# Fitting an antibody to the ThaH carrier domain

A phenylalanine sits at the end of a helix in the carrier domain of ThaH, a polyketide synthase from Burkholderia thailandensis. Around it lie an arginine, several glutamates and a glycine-rich stretch near the start of the chain. This surface is our target, and the binder is an antibody Fv made of a heavy (VH) and a light (VL) variable domain.

Target sequence: GLVGGLEGEVLALWRETLKVGDIGPTDGFFDAGGDSILAVALAARIEQRFGVTFSATTLFKYACVRDIAGYIASAE

Starting design: VH: QVQLQQPGAELVKPGASVRLSCKASGYTFTSKLMYWVRQRPGQGLQSIGGINPKFGATNFNERFKTKATLTVDKSSSIAYLQLNSLTSEDSAVYYCTRGRYIYYGLLYVYWGQGTLVTVSA VL: DIQMTQTTSSLSASLGDRVTISCRASQDIDNYLNWYQQKPDGTVKLLIYYASRLHSGVSSRFSGSGSGTDYSLTIKNLEQEDIATYFCQQDFPYLGTFGGGTKLEIK

Computed backbone of the complex, before any changes:
Amino acid sequence: GLVGGLEGEVLALWRETLKVGDIGPTDGFFDAGGDSILAVALAARIEQRFGVTFSATTLFKYACVRDIAGYIASAE
Amino acid sequence: QVQLQQPGAELVKPGASVRLSCKASGYTFTSKLMYWVRQRPGQGLQSIGGINPKFGATNFNERFKTKATLTVDKSSSIAYLQLNSLTSEDSAVYYCTRGRYIYYGLLYVYWGQGTLVTVSA
Amino acid sequence: DIQMTQTTSSLSASLGDRVTISCRASQDIDNYLNWYQQKPDGTVKLLIYYASRLHSGVSSRFSGSGSGTDYSLTIKNLEQEDIATYFCQQDFPYLGTFGGGTKLEIK
């Protein structure tokens, strides 16, 4: 379905970081080909784009687009 | 109370640049994103772009990428919009607004009063 | 770009009336639509988000509805303070597009 709102924003950033196009909102970052270097890069981009505190270790707990979107929305 | 204070008006000449200010108070300036919106006379609102005051990272509406520059002064809690190579088409009211991400989108919750920019020979 | 169309640019009604303001998107936006109120003095206020959800502190006289490409804002029991221009805004993608606005006047 349509991936809009915050999920859509996060998904776009994921695709930019991982350089892949066929990721869904429930796909795990590490299962989709992420590694620790890309995790640091993604975490920095999330923090800069959305104005929330977000680290690579945060990605362990919130490992998919949907979970990341929930984290960002709750951080306000 | 969150407040975003903007000067009321700026009169500028074609070809010049102008830097518009937005003084934030009532919250931690570096913890929230700041956005800018334009309203030309008799027209609707247009999103310009936003800035993360903590890092200086910016994101722009495509049509404003070369027209606008966003910066901040963290120590003074002021966000700036610089407009370059002004023409009469840039005459408008320019608002700063604090954006808040929720699950269902990006909400512009707190707004400045707007600065009327008039570009006149 | 997703275009947002408010075909009615101005609208006149009486105190106590119920009015409906329409907004159409150029493609399905799946309820990612907000409504903003701009008072005559220029102050702007968020009213409705995600098509139908009332923002905190906004009067229950305001409601939003619609789906797909067609959305509307309804104001019940029109009051003098409702004199304003109302803008819809699609909220996908980031930095989304506003409609042209509908100016509401009270007779």
């Amino acid at each position: 379905g349509l991936v809009g709102g915050l999920e859509g924003e996060v998904l776009a950033l994921w695709r930019e970081t991982l350089k892949v196009g066929d990721i869904g909102p429930t796909d795990g970052f590490f299962d989709a080909g992420g590694d620790s270097i890309l995790a640091v890069a993604l975490a920095a981009r999330i923090e800069q784009r959305f104005g929330v505190t977000f680290s690579a270790t945060t990605l362990f707990k919130y490992a998919c687009v949907r979970d990341i979107a929930g984290y960002i929305a709750s951080a306000e | 109370q969150v407040q975003l204070q903007q000067p009321g008006a700026e009169l500028v000449k074609p070809g010049a640049s102008v830097r518009l200010s937005c003084k934030a108070s009532g919250y931690t300036f570096t913890s929230k994103l700041m956005y800018w919106v334009r309203q030309r006379p008799g027209q609707g609102l247009q999103s310009i772009g936003g800035i993360n005051p903590k890092f200086g990272a910016t994101n722009f509406n495509e049509r404003f990428k070369t027209k606008a520059t966003l910066t901040v002064d963290k120590s003074s809690s002021i966000a700036y919009l610089q407009l370059n190579s002004l023409t009469s088409e840039d005459s408008a009211v320019y608002y700063c607004t604090r954006g808040r991400y929720i699950y269902y989108g990006l909400l512009y919750v707190y707004w400045g009063q707007g600065t009327l920019v008039t570009v006149s020979a | 770009d997703i275009q947002m169309t408010q075909t009615t640019s101005s609208l006149s009604a009486s105190l106590g009336d119920r009015v409906t303001i329409s907004c159409r998107a150029s493609q399905d936006i799946d309820n990612y639509l907000n409504w903003y109120q701009q008072k005559p003095d220029g102050t702007v206020k968020l009213l409705i988000y995600y098509a139908s959800r009332l923002h905190s502190g906004v009067s229950s006289r305001f409601s939003g509805s619609g789906s797909g490409t067609d959305y509307s804002l309804t104001i019940k029991n029109l009051e003098q303070e409702d004199i304003a221009t109302y803008f819809c805004q699609q909220d996908f993608p980031y930095l989304g597009t506003f409609g042209g606005g509908t100016k509401l006047e009270i007779k």

All structures and binding outcomes here come from computation, not measurement. Numbering runs sequentially along each chain rather than by an antibody scheme, and residues without a VH or VL label belong to the target.

In the starting model, CDR-H1 and CDR-H2 cover the region from E47 to G51, CDR-H3 reaches between L6 and F50, and VL lies along the glycine-rich stretch. Each mutant makes one substitution in the best design so far, the incumbent.

## 1. VL D91->T

The predicted effect of VL D91->T on binding is positive. This CDR-L3 position only grazes target G5, before and after, so contacts do not explain the gain. Removing a charge near the interface may lower the cost of shedding water. The mutant becomes the incumbent.

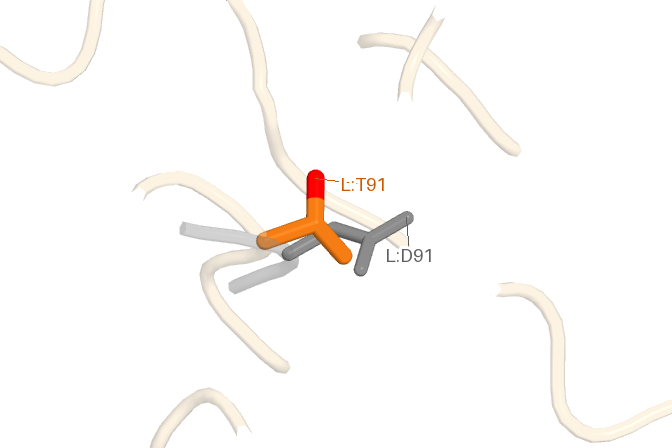
VL D91->T, with the old side chain in gray and the new one in orange; target residues, blue in these close-ups, are too distant to appear here. Only one of the repeated predictions is pictured each time, with dashes for its possible hydrogen bonds; the text follows the consensus of the predictions, so the two can differ.

## 2. VL Y32->E

With VL Y32->E in place, the binder is predicted to fall far short of the incumbent. The CDR-L1 tyrosine lies against target G4 and G5, and the mutant has no reliable bound structure. Glycines leave their backbone exposed, which probably suits a flat ring better than a carboxylate.

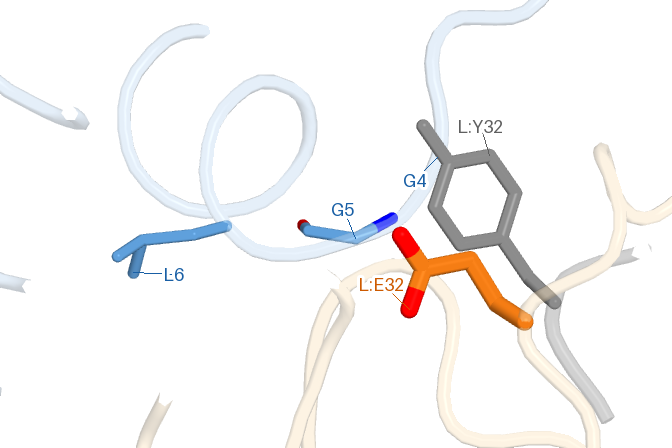
VL Y32->E laid onto the earlier design's pose, beside target G4, G5 and L6.

## 3. VH Y101->P

VH Y101->P badly hurts modelled binding. This CDR-H3 tyrosine rests against target L6, E9 and F50 and hydrogen-bonds to E9. With proline, the binder cannot be placed with confidence. Proline lacks both the aromatic ring and the hydroxyl, and may also strain the loop.

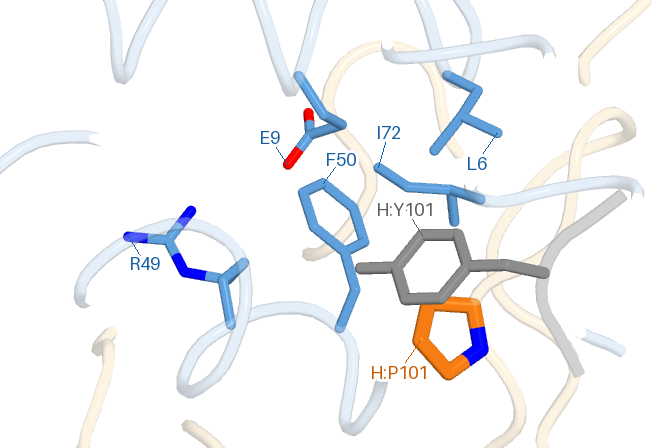
VH Y101->P among target L6, E9, R49, F50 and I72.

## 4. VL N31->G

In the predictions, VL N31->G appears to boost binding. Neither residue keeps hold of the target from this CDR-L1 position, although VH L33 picks up contact with target G51 elsewhere. Glycine might let the loop relax next to VL Y32, but the contacts offer no direct explanation. The substitution is carried forward.

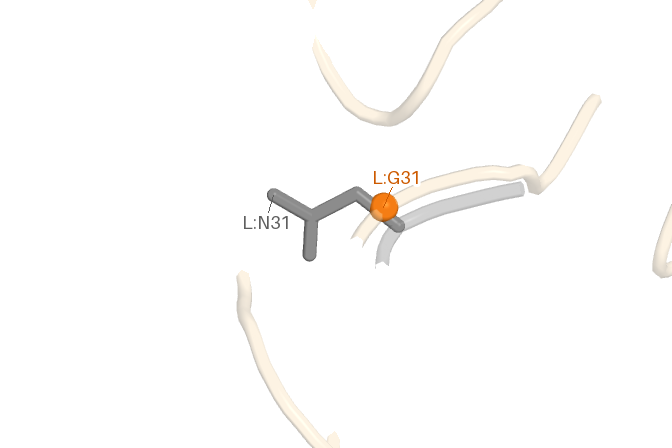
VL N31->G, with no target residue near enough to draw.

## 5. VH Y35->R

The computed effect of VH Y35->R is strongly negative. The CDR-H1 tyrosine only brushes target R49, yet the mutant finds no convincing pose. The new positive charge may repel R49, or losing the ring may disturb the antibody's own packing.

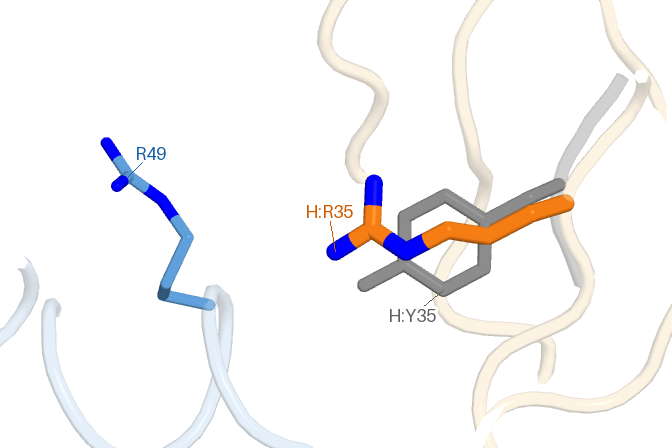
VH Y35->R beside target R49.

## 6. VH V109->T

With VH V109->T, the design is predicted to outbind the incumbent. Neither side chain makes lasting target contact from the base of CDR-H3, but the interface shifts. VL I2 now meets target L2, and VL P93 meets G8 and E9. Meanwhile VH L33 leaves G51, and target E9 loses its hydrogen bond to VH Y101 and its packing with VL Y94.

Threonine is shaped like valine but carries a hydroxyl, so it may act indirectly by adjusting how the loop sits. This mutant takes over as incumbent.

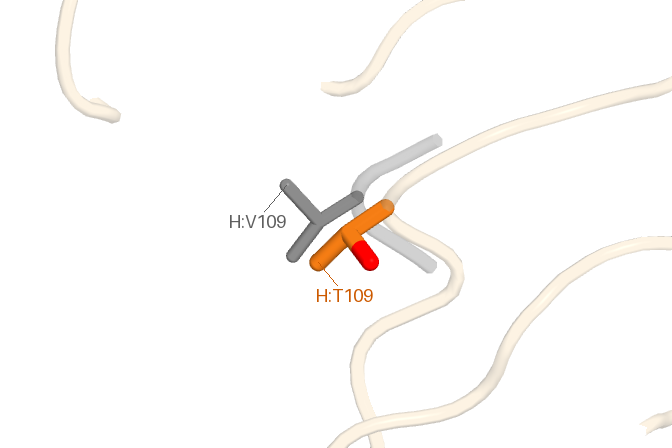
VH V109->T, with no target residue within drawing range.

## 7. VH Y101->P

Evaluated again on the updated incumbent, VH Y101->P severely hurts predicted binding. This time there is a pose to inspect: proline keeps target F50 but loses L6 and E9. VL I2 and VL P93 also let go of the target.

VL F92 gains a backbone hydrogen bond with G5, and VL Y94 settles against E9 and F50, without making up the difference. The tyrosine's reach from L6 across to F50 is probably what proline cannot replace.

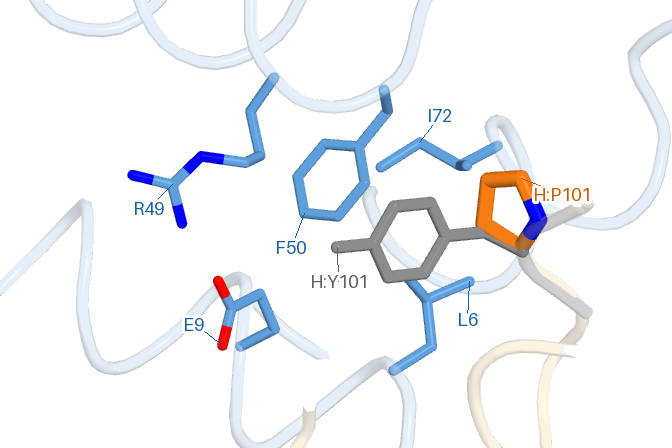
VH Y101->P with target L6, E9, R49, F50 and I72.

## 8. VL Q27->V

In the model, VL Q27->V appears to compromise binding. The CDR-L1 glutamine skims target L2, while the shorter valine has no stable contact. Packing is also lost between VL I2 and L2, VL P93 and G8, and VH N52 and Q48. Those losses may outweigh the return of the VH Y101 hydrogen bond and VL Y94 packing at target E9.

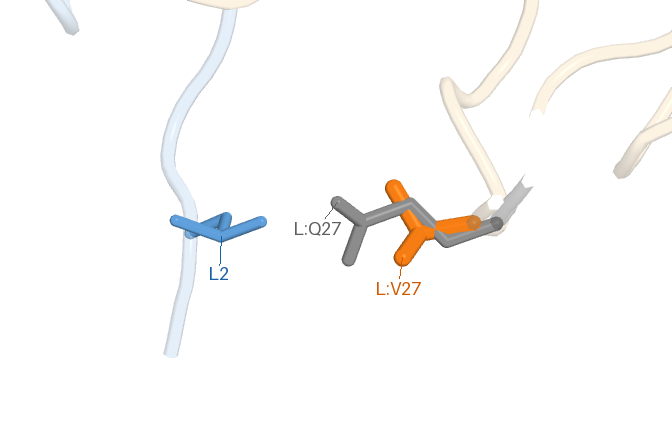
VL Q27->V beside target L2.

## 9. VL T91->S

The expected effect of VL T91->S is sharply negative. In the current incumbent, this threonine's backbone hydrogen-bonds to the backbone of target G5. Serine loses that bond, and packing against L2, G8 and E9 is lost elsewhere. New contacts form, including hydrogen bonds from VH N59 to R49 and from VL Y32 to the G4 backbone, but do not compensate.

Serine has the same backbone atoms, so threonine's branched side chain probably helps by holding CDR-L3 in shape.

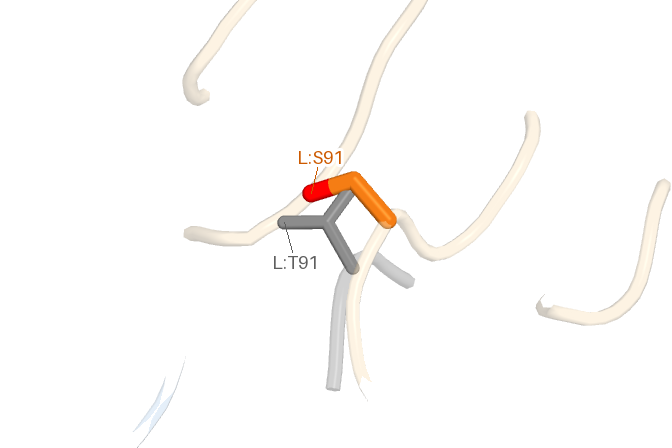
VL T91->S, with no target residue close enough to show.

## 10. VH G105->R

With VH G105->R in place, the binder is computed to underperform the incumbent by a wide margin. The CDR-H3 glycine lightly touches target G5 and L6, and arginine leaves no dependable pose. There is probably too little room for a long, charged side chain.

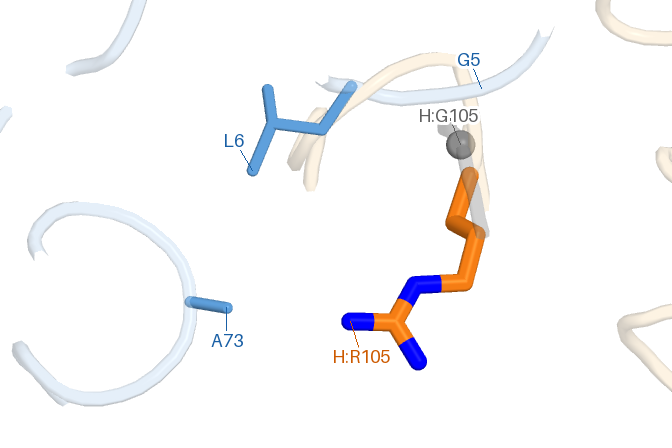
VH G105->R laid onto the earlier design's pose, with target G5, L6 and A73.

## 11. VH L33->N

VH L33->N does serious harm to predicted binding. The CDR-H1 leucine presses against target F50, whereas the mutant has no well-defined placement. Asparagine is similar in size but polar, and likely makes a poor partner for the phenyl ring.

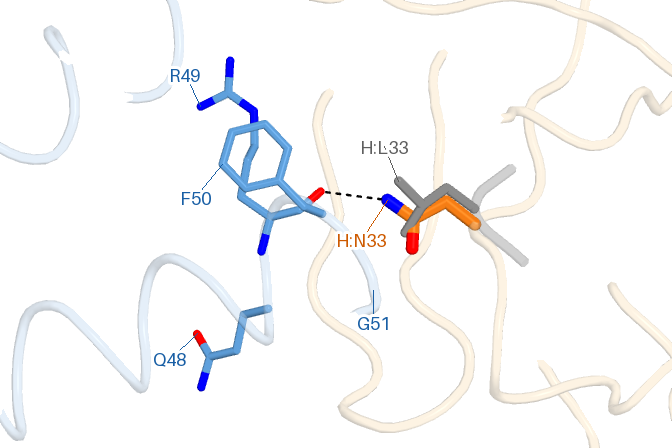
VH L33->N facing target Q48, R49, F50 and G51.

## 12. VH N59->D

By the computed result, VH N59->D appears to weaken binding greatly. The CDR-H2 asparagine lies against target R49, so aspartate might seem to offer a salt bridge, yet no trustworthy pose emerges. The contacts do not explain this. One possibility is that the target's many glutamates make added negative charge unwelcome.

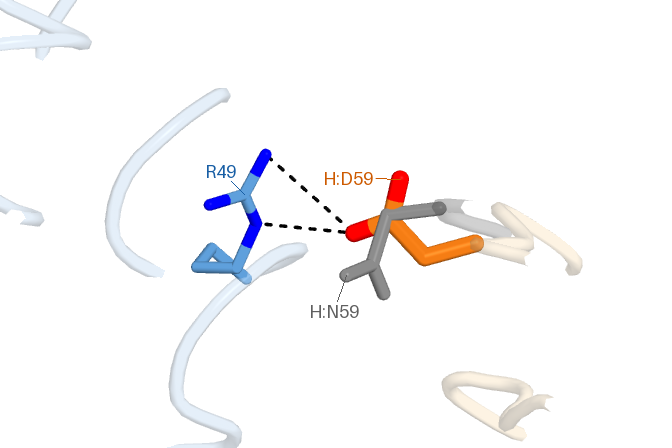
VH N59->D beside target R49.

## 13. VH R100->V

The modelled effect of VH R100->V is strongly negative. The CDR-H3 arginine has no persistent target contact in the incumbent, while valine does pack against E76, so the contacts fail to account for the drop. Arginine may support the loop or offer longer-range attraction to an acidic target.

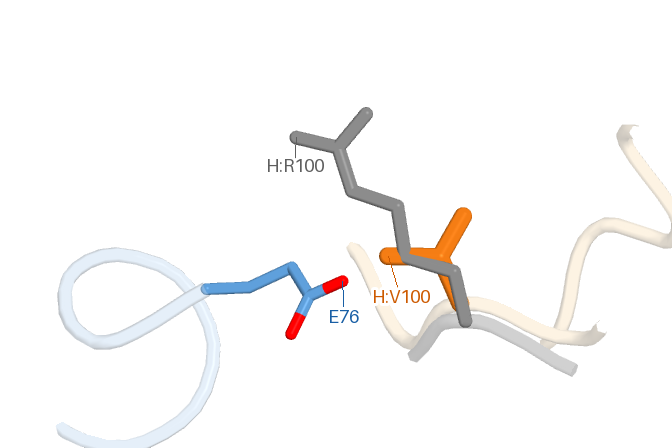
VH R100->V near target E76.

## 14. VH Y104->R

Carrying VH Y104->R, the binder is predicted to trail far behind the incumbent. This CDR-H3 tyrosine makes only glancing contact with target G5 and L6, but the mutant cannot be positioned reliably. The ring may brace the surrounding loops in a way that flexible, charged arginine cannot.

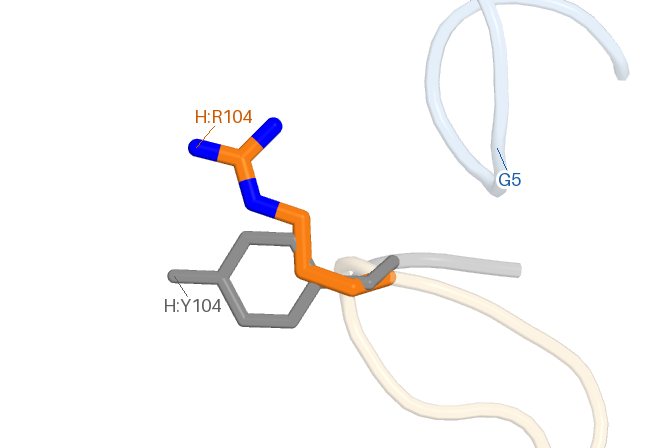
VH Y104->R beside target G5.

## 15. VL Y32->D

VL Y32->D greatly hurts computed binding. Aspartate still meets target G4 and trades packing on G5 for a hydrogen bond to its backbone. However, VL T91 loses its own bond to G5, VL I2 leaves L2, and VL P93 leaves G8. Fresh packing by VL F92 on G8 and E9, and by VL Y94 on R49, does not rescue it.

Both acidic replacements fare poorly here, suggesting that the glycine stretch prefers a broad, uncharged ring.

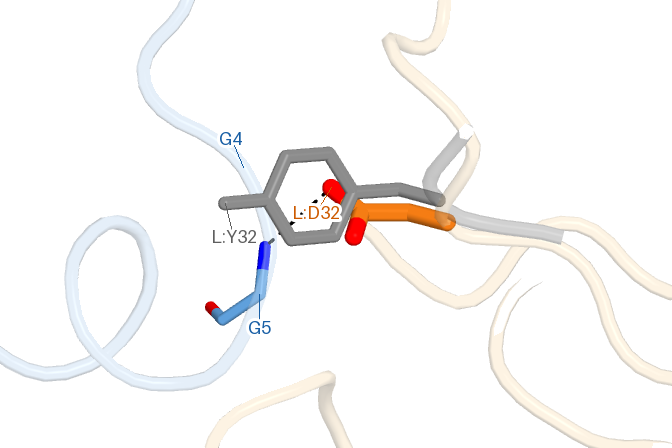
VL Y32->D against target G4 and G5.

## 16. VH L33->F

In the predictions, VH L33->F appears to compromise binding severely. Aromatic stacking with target F50 sounds plausible, but leucine's contact gives way to no credible pose at all. Together with the asparagine result, this suggests that the position needs both nonpolar character and moderate size.

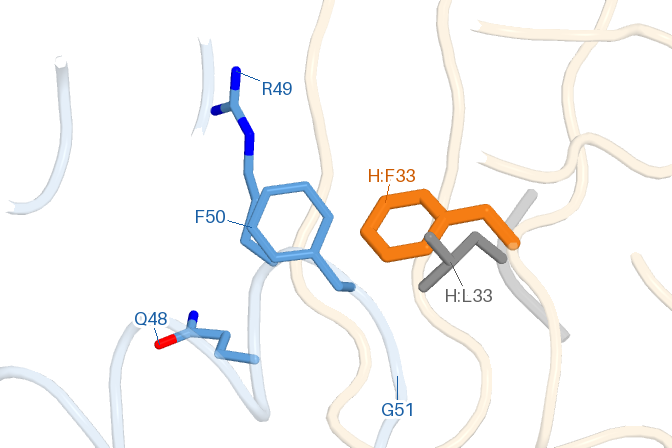
VH L33->F facing target Q48, R49, F50 and G51.

## 17. VH Y104->V

The predicted effect of VH Y104->V is heavily negative. Valine grazes target G5 and L6 just as tyrosine does, while VH Y103 gains G70 and VL I2 loses L2. These small shifts hardly explain so large a drop. Since arginine also fares badly, a structural role for the ring seems likely.

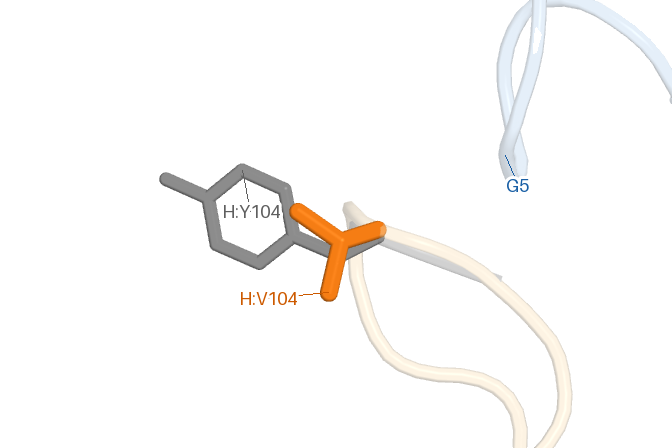
VH Y104->V beside target G5.

## What this target wants

The best design is mutant 6, which combines VL D91->T, VL N31->G and VH V109->T. It is predicted to bind far better than the starting design, and its interface is modelled with confidence.

Final design: VH: QVQLQQPGAELVKPGASVRLSCKASGYTFTSKLMYWVRQRPGQGLQSIGGINPKFGATNFNERFKTKATLTVDKSSSIAYLQLNSLTSEDSAVYYCTRGRYIYYGLLYTYWGQGTLVTVSA VL: DIQMTQTTSSLSASLGDRVTISCRASQDIDGYLNWYQQKPDGTVKLLIYYASRLHSGVSSRFSGSGSGTDYSLTIKNLEQEDIATYFCQQTFPYLGTFGGGTKLEIK

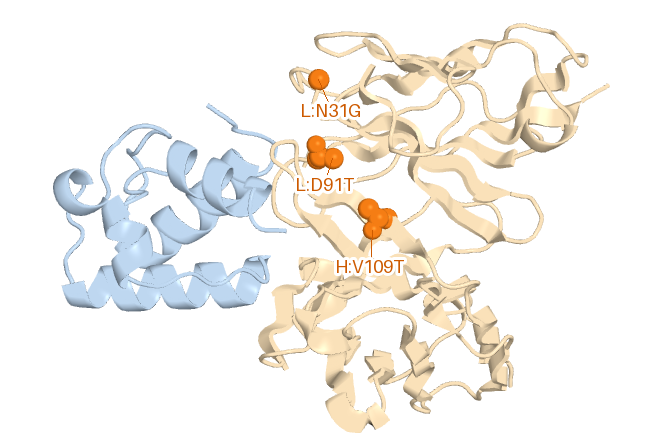
The final complex, with the target in pale blue, the binder in pale orange and side chains that differ from the start as orange spheres.

Around target F50, the predictions favor a medium-sized nonpolar side chain at VH L33 and a tyrosine at VH Y101 that also reaches L6 and E9. Next door, VH F55 and VH A57 cover the E47 and Q48 patch, VH N52 hydrogen-bonds to the Q48 backbone, and neutral VH N59 meets R49. VH Y103 bonds to E7 and the L6 backbone while resting on A69 and A73.

Along the glycine-rich stretch, the models favor aromatic cover from VL Y32 and VL F92, with branched VL T91 pairing its backbone with G5. VL I2 on L2, VL P93 on G8 and E9, and VL Y94 on A12 and E16 extend that surface. Several of these positions are never substituted, so their roles rest on the modelled structure alone.

The predicted gains all come from small, neutral residues at positions with little or no target contact when changed. Light contact does not make a position free to change, though: the predictions favor keeping VH Y35, VH R100, VH Y104, VH G105 and VL Q27. They argue against acids at VL 32 or VH 59, arginine at VH 35, 104 or 105, proline at VH 101, serine at VL 91, and a polar or bulkier side chain at VH 33.